# Designing a minibinder for a 6-phosphogluconate dehydrogenase NADP-binding domain-containing protein

Eukaryotic target sequence: MAPTRIGLAGLAVMGQNLALNVAEKDFPISVYNWTTSKVDETIERAKLERNLPVYGFHDPASFVNSVQKPRVIIMLVKAGSPVDQTIATLSAYMEKGDCIMDGGNE

Starting binder sequence: EDLYRIPDLDEGIIIIRMFIENGELKVRKVEGVKNEKAKKRLIKVLEKIRTNKEFKELQKNAPIALIRIVETFILFRPEMKEILQGEKV

The predicted pose of the binder on its target:
């Protein structure tokens, strides 16, 4: 069973804060980051703040599969090649009708 | 049922690229929509969400505005009609 309706890839400061804000409104959220210690940091913050419903994943397949179809995944990664690489990585597990929202700073 | 549901958007993975200009969150580009008419309609729907009265007031704080667009468009697609008409925000 897919536990969430939204995923967030990219867990620098803004990404962690967005994930916690979404979870604070009682919307479960799946989170993923290339550097998996950032996932662990986000989960720890969620526990300490109010045990917020944040679901962390260390690999892209389990991350995408945790989000209900039609999927929406927010991307907050560094502009440039990391954006394209993240899209390519996630798209391998996504299907038509799924959506990526790139919140980059161009 | 949904006033702003756009047919013909399920032909590929949809990529919506956004940016901040003059303190406002704006849609830069929509990719992955093969039908140009459907693409233009999606862009119009995204502009209605972005310019919704409640969103406009929140856009003065860009991080909050991003959160509200996510909540309105992504999290509650079946409820988009309610939000755009001001019935539930």
């Amino acid at each position: 069973m897919a536990p969430t309706r939204i995923g967030l890839a990219g867990l620098a400061v803004m990404g962690q804060n967005l994930a916690l804000n979404v979870a604070e409104k009682d919307f479960p959220i799946s989170v993923y980051n290339w550097t998996t210690s950032k996932v662990d940091e986000t989960i720890e913050r969620a526990k300490l703040e109010r045990n917020l419903p944040v679901y962390g994943f260390h690999d892209p397949a389990s991350f995408v599969n945790s989000v209900q179809k039609p999927r929406v995944i927010i991307m907050l990664v560094k502009a440039g090649s990391p954006v394209d690489q993240t899209i390519a990585t996630l798209s391998a597990y996504m299907e038509k009708g799924d959506c990526i929202m790139d919140g980059g700073n161009e | 049922e949904d006033l702003y549901r756009i047919p013909d958007l399920d032909e590929g993975i949809i990529i919506i690229r956004m940016f901040i200009e003059n303190g406002e969150l704006k849609v830069r580009k929509v990719e992955g929509v093969k039908n140009e008419k459907a693409k233009k309609r999606l862009i119009k729907v995204l502009e209605k969400i972005r310019t919704n009265k409640e969103f406009k007031e929140l856009q003065k704080n860009a991080p909050i505005a991003l959160i509200r667009i996510v909540e309105t468009f992504i999290l509650f697609r079946p409820e988009m009609k309610e939000i755009l008409q001001g019935e539930k925000v």

All structures and binding effects described here come from computation, and none has been measured.

## The binder's first strand and its leading loop

What happens when the starting binder, the first parent, receives p.Ile14Asp and p.Ile74Phe?

Result: Predicted affinity decreases sharply, and the design has no reliable bound arrangement. In the parent, Ile14 forms backbone hydrogen bonds with target Asp98 and Ile100 and rests against Cys99, while the binder's helical Ile74 meets target Ile6. Aspartate is a poor strand former and phenylalanine adds bulk, so either swap could be responsible.

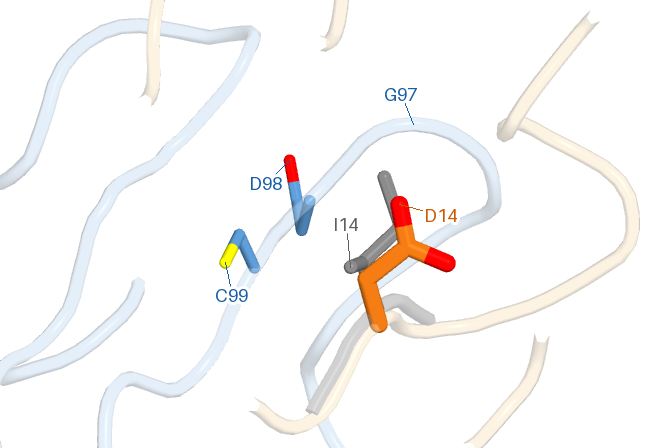
The p.Ile14Asp site with target Gly97, Asp98 and Cys99, showing the old side chain in gray, the new in orange and the target in blue. In every panel, a dashed line is a polar contact in that particular model; a bond that most other predictions lack is treated as absent in the text.

How does the same strand respond to p.Ile16Ala and p.Arg17Phe?

Result: Predicted binding is weaker, with no dependable placement on the target. The parent's Ile16 covers target Cys99 and Met101, and its Arg17 forms a salt bridge with target Asp102. Alanine offers less hydrophobic surface and phenylalanine has no charge, so both may contribute.

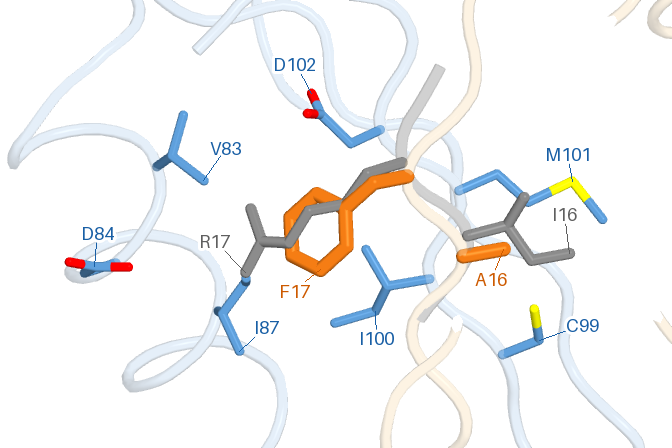
Swaps p.Ile16Ala and p.Arg17Phe with target Val83, Asp84, Ile87 and Cys99 through Asp102.

What follows from p.Ile13Thr in the loop and p.Arg28His in the second strand?

Result: The pair is predicted to impair binding. Binder Ile13 touches target Ser91 and Met94, whereas the smaller, more polar threonine keeps only Met94. Neither residue at binder position 28 makes a lasting contact here, making the loop swap the likelier cause.

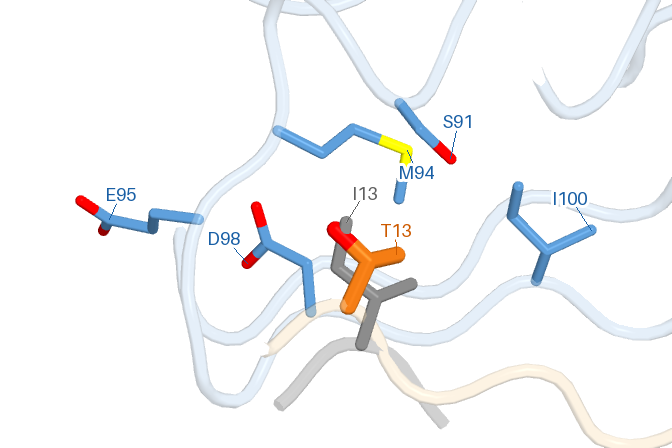
The p.Ile13Thr site with target Ser91, Met94, Glu95, Asp98 and Ile100.

What do the loop swap p.Leu9Ser and the strand swap p.Phe19His do?

Result: Predicted affinity is essentially unchanged, and the parent stays. Binder position 9 trades a glancing contact with target Gly97 for one with Lys96. His19 brushes target Gly104, where phenylalanine had no steady partner. Both positions appear peripheral.

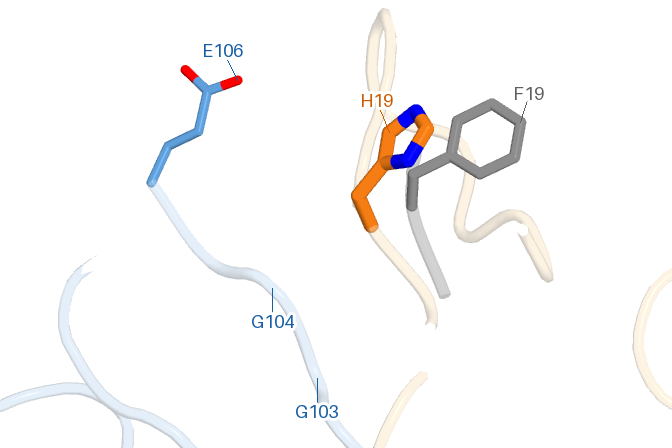
The p.Phe19His site with target Gly103, Gly104 and Glu106.

## The third helix, the strand and the loops

What is the effect of p.Ile67Phe and p.Phe73Tyr in the binder's third helix?

Result: Predicted affinity increases, and this design becomes the parent. Binder Ile67 lay against target Leu18 and Asn21, but Phe67 reaches the hydrophobic group of Ile6, Val22 and Phe27. Tyr73 engages target Val72, Cys99 and Met101, where phenylalanine only grazed Met101.

Binder Pro63 also gains target Met14, and Val70 gains Val72 and Met101, although Glu71 loses its packing against target Lys25. Broader hydrophobic coverage plausibly explains the gain, but the two swaps cannot be credited separately.

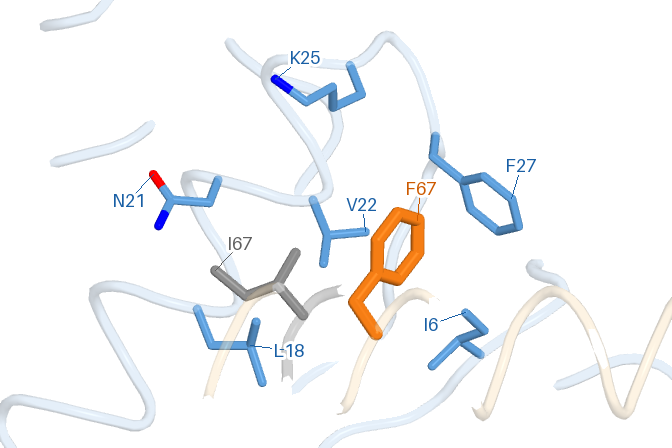
The p.Ile67Phe site with target Ile6, Leu18, Asn21, Val22, Lys25 and Phe27.

How does this parent fare with the strand swaps p.Arg17Glu and p.Phe19Ile?

Result: Predicted binding is much weaker, and the complex cannot be modelled with confidence. Binder Phe19 has no steady contact to lose, but Arg17 pairs with target Asp102. Glutamate would put one negative charge beside another, making repulsion a reasonable explanation.

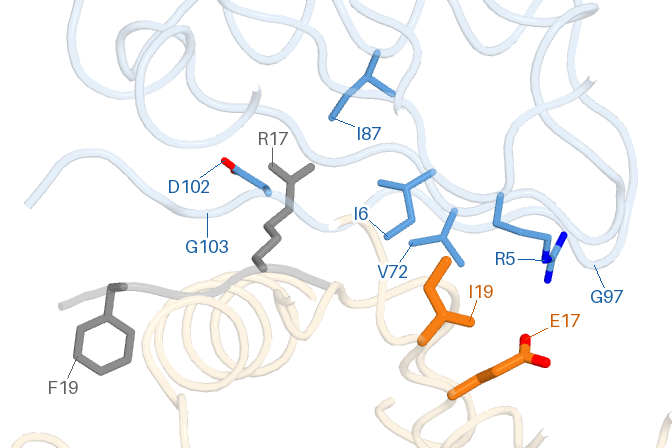
Swaps p.Arg17Glu and p.Phe19Ile, overlaid on the parent's pose, with target Arg5, Ile6, Val72, Ile87, Gly97, Asp102 and Gly103.

What comes of combining p.Gly12Val with p.Ile16Asn?

Result: Predicted affinity decreases steeply, and no trustworthy docking emerges. In the parent, Gly12 hydrogen-bonds through its backbone to target Gly97, as Ile16 does to Ile100 and Asp102. Valine may restrict the loop, while polar asparagine seems a poor cover for target Cys99 and Met101.

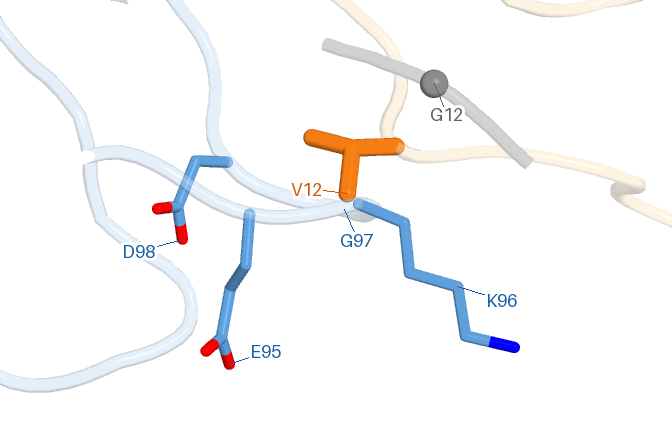
The p.Gly12Val swap, overlaid on the parent's pose, with target Glu95 through Asp98.

Where do p.Met18Gln in the strand and p.Pro63Leu in the helix lead?

Result: Together they are predicted to impair binding. Binder Gln18 keeps the backbone bond to target Asp102 but loses methionine's contact with Met101. Leu63 meets target Met14 and Leu18, just as proline does. The lost hydrophobic contact may matter, though removing proline could also alter the helix.

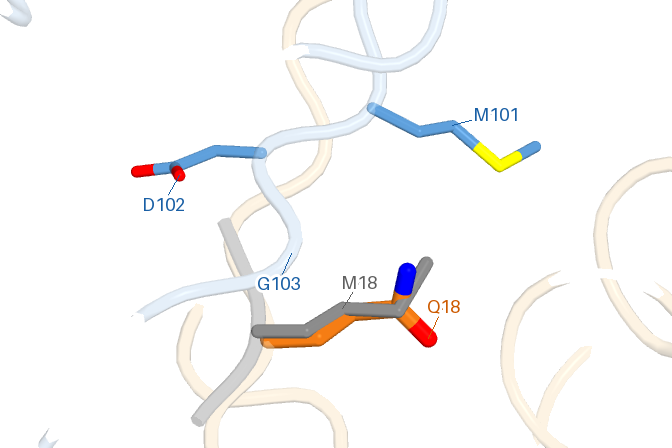
The p.Met18Gln site with target Met101, Asp102 and Gly103.

What if p.Phe19Ile is paired with p.Glu79Arg in the fourth helix?

Result: Predicted binding stays about the same, so neither swap is kept. Binder position 19 still has no steady partner, and Arg79 gives up a faint contact with target Pro70. Elsewhere, binder Met18 gains packing with target Asp102 and Ile74 with Arg5, while Val70 loses Ile6. Since Ile19 is tolerated here, p.Arg17Glu probably drove the earlier decline.

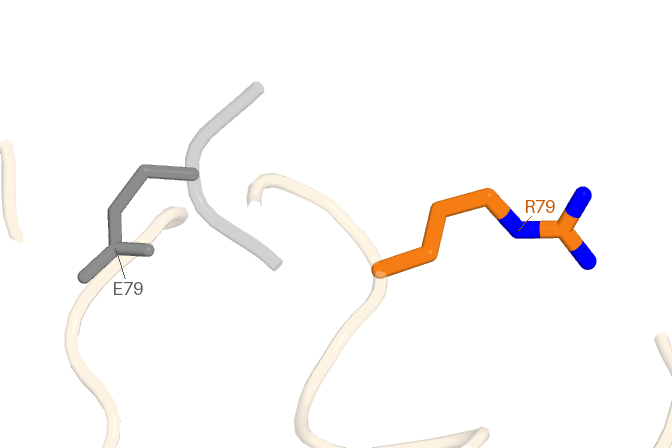
The p.Glu79Arg site, with the parent overlaid on the new pose and no target residue near enough to draw.

How do p.Gly12Met and the strand swap p.Ile20Thr affect the interface?

Result: Predicted affinity decreases. Binder Met12 preserves the backbone bond to target Gly97, and Thr20 skims Glu106, where isoleucine had no steady contact. These contacts do not explain the decline.

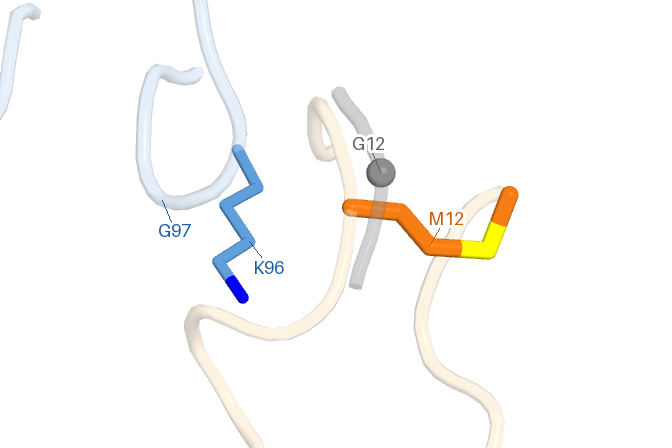
The p.Gly12Met site with target Lys96 and Gly97.

What changes with p.Ile15Met in the strand and p.Arg77Asn in the loop after the third helix?

Result: Predicted binding is weaker. Binder Met15 retains target Ile87 and adds Ile100, which binder Ile13 also reaches. However, Asn77 loses arginine's contact with target Pro70 and its hydrogen bond to the Gly97 backbone. Binder Tyr73 also parts from target Met101, and Ile74 from Ile6. Asparagine may be too short to secure this end of the helix.

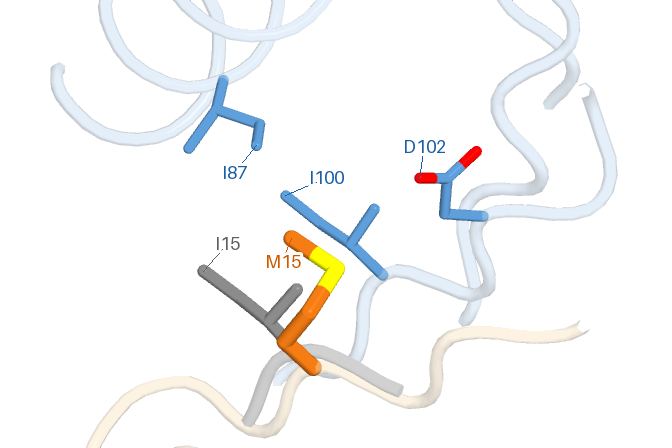
The p.Ile15Met site with target Ile87, Ile100 and Asp102.

## Helix position 70 and the loop before the strand

What do p.Ile20Val and p.Val70Ala, both reductions in size, do to binding?

Result: They are predicted to improve binding, and both pass into a new parent. Binder position 20 still has no steady target contact. Ala70 keeps target Ile74 and Met101 but gives up valine's contacts with Ile6 and Val72.

Meanwhile, binder Phe67 gains target Ile74, binder Ile69 gains Met101, and Arg17 adds a salt bridge to target Asp84. A smaller side chain may let the helix settle more favorably, although p.Val70Ala is not tested alone.

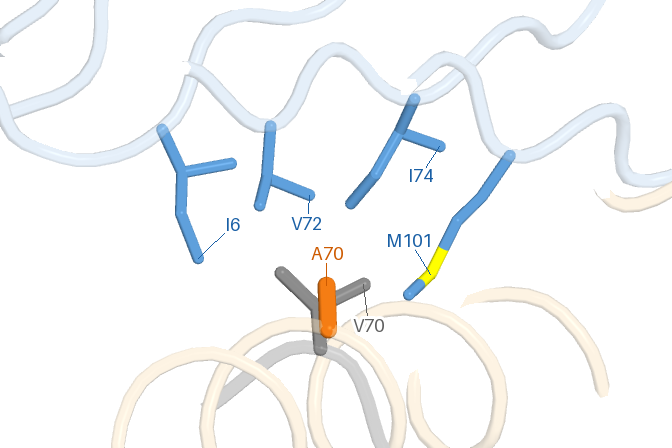
The p.Val70Ala site with target Ile6, Val72, Ile74 and Met101.

How does the parent respond to p.Ile15Met with p.Ala70Ile?

Result: Predicted affinity decreases greatly. Binder Met15 again adds target Ile100, and Ile70 retains target Ile74 and Met101, but the binder shifts position. Its Arg17 loses target Asp84, Ile69 loses Met101, and Tyr73 loses Val72. Crowding at position 70 would fit, though Met15 may share the blame.

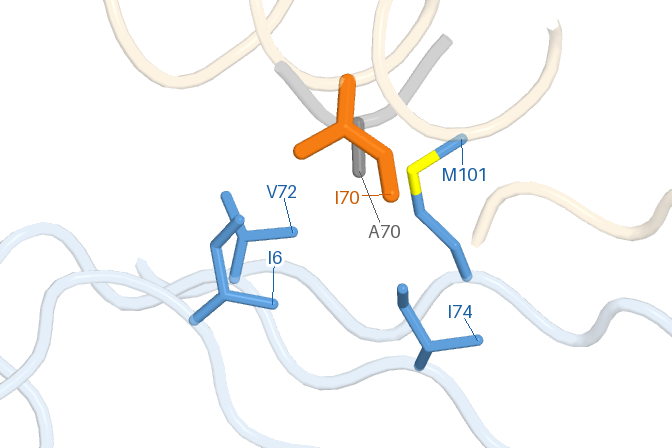
The p.Ala70Ile site with target Ile6, Val72, Ile74 and Met101.

And what about p.Ile13Val with p.Ala70Val?

Result: Predicted binding is weaker. Binder Val13, like threonine before it, keeps target Met94 but loses Ser91. Val70 regains target Val72, while binder Phe67 loses target Ile74. New contacts from binder Asp10 to target Lys96, and from the Met18 backbone to Gly104, evidently do not compensate. The pattern suggests a need for reach at position 13 and little bulk at 70.

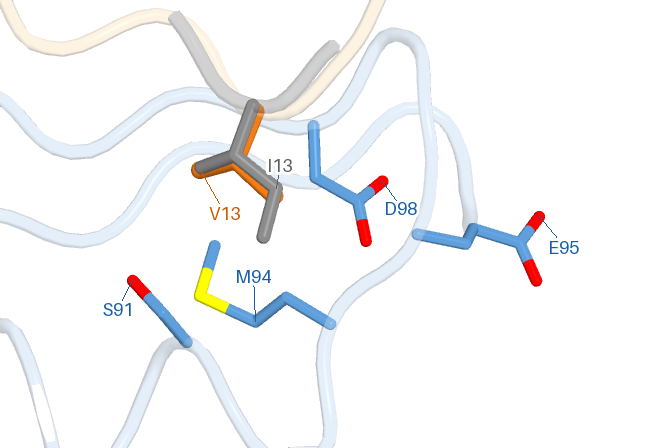
The p.Ile13Val site with target Ser91, Met94, Glu95 and Asp98.

What happens when p.Gly12Lys accompanies p.Pro63Leu?

Result: This combination is predicted to impair binding. Binder Lys12 replaces the bond to target Gly97 with hydrogen bonds to the Ser91 and Lys96 backbones. Leu63 adds target Leu76, and binder Ile13 adds Asp98 and Ile100, but Arg17 loses target Asp84. The loop appears to rearrange, although the cost could come from either swap.

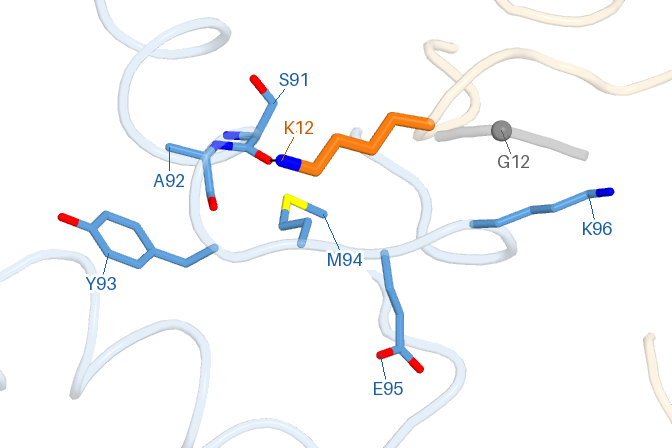
The p.Gly12Lys site with target Ser91 through Lys96.

## Side chains around target Met101

What do the neighboring strand swaps p.Ile15Met and p.Ile16His produce?

Result: Predicted binding is far weaker, with no credible bound structure. The parent's Ile15 rests on target Ile87, and its Ile16 on Cys99 and Met101. Other Met15 designs still dock, whereas every design replacing Ile16 lacks a reliable placement. That points to the polar histidine ring as the main problem.

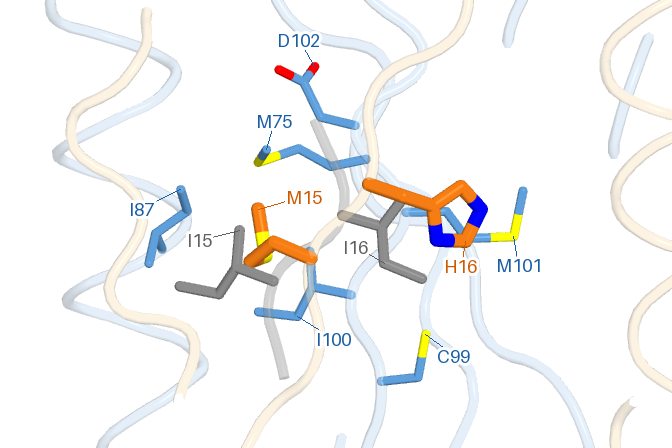
Swaps p.Ile16His and p.Ile15Met with target Met75, Ile87 and Cys99 through Asp102.

What is the outcome of p.Glu11Leu in the loop and p.Tyr73Glu in the helix?

Result: Predicted affinity decreases substantially. Binder position 11 only brushes target Lys96 either way. Glu73 loses tyrosine's contacts with target Val72, Cys99 and Met101, and binder Arg77 loses its bond to target Gly97. A carboxylate probably suits this hydrophobic patch poorly.

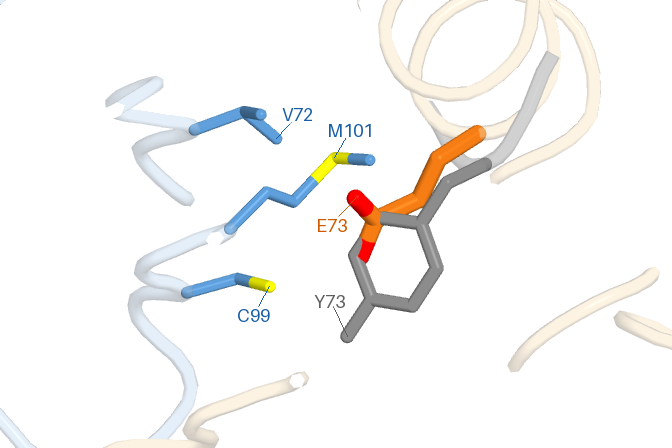
The p.Tyr73Glu site with target Val72, Cys99 and Met101.

How does the parent fare with p.Glu11Asp and p.Met18Phe?

Result: Predicted binding is stronger, and both swaps are kept. Binder Asp11 remains in marginal contact with target Lys96. Phe18 preserves the backbone bond to target Asp102 and lies against Met101 and Gly103, packing that methionine lacks in this parent. The ring is the likelier source of the gain, consistent with the weaker prediction for the Gln18 design.

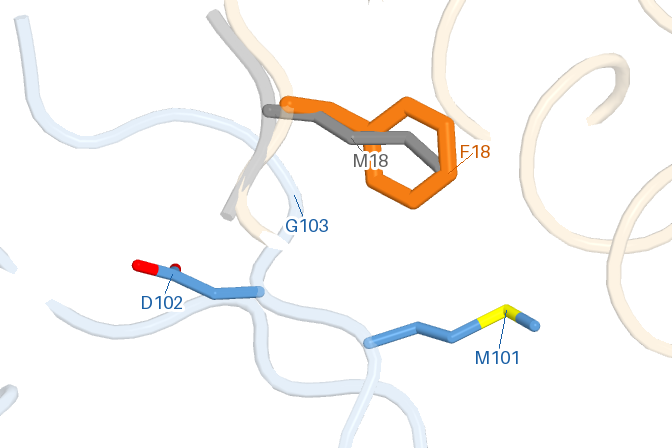
The p.Met18Phe site with target Met101, Asp102 and Gly103.

## What the target wants from a binder

The best design carries p.Glu11Asp, p.Met18Phe, p.Ile20Val, p.Ile67Phe, p.Val70Ala and p.Phe73Tyr. Its interface is modelled with confidence, and its predicted binding is far stronger than that of the starting binder.

Final binder sequence: EDLYRIPDLDDGIIIIRFFVENGELKVRKVEGVKNEKAKKRLIKVLEKIRTNKEFKELQKNAPIALFRIAETYILFRPEMKEILQGEKV

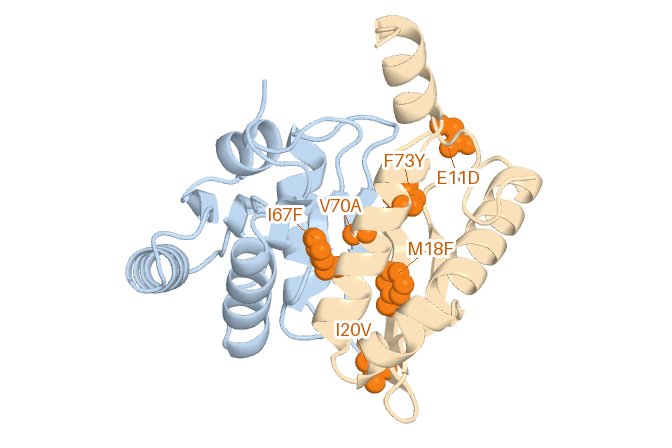
The whole final complex, with the target pale blue, the binder pale orange and the side chains that differ from the start as orange spheres.

The predictions favor a binder strand whose backbone pairs with target Asp98, Ile100 and Asp102, carrying hydrophobic isoleucines at positions 14 to 16, a positive Arg17 for target Asp102 and an aromatic Phe18 over Met101. In the preceding loop, they favor a flexible Gly12 and an Ile13 long enough to reach target Ser91.

On the binder's helix, they favor Pro63, aromatic rings at 67 and 73, a small residue at 70 and an aliphatic Ile74. These cover a hydrophobic surface that includes target Ile6, Leu18, Val22, Phe27, Val72, Ile74 and Met101, with the long binder Arg77 reaching target Gly97 beyond.

Binder positions 9 and 19 appear tolerant. Although every swap is tested with a partner, the predictions argue against acidic residues at binder positions 14, 17 and 73, polar ones at 16 and 18, and added bulk at 12 and 70.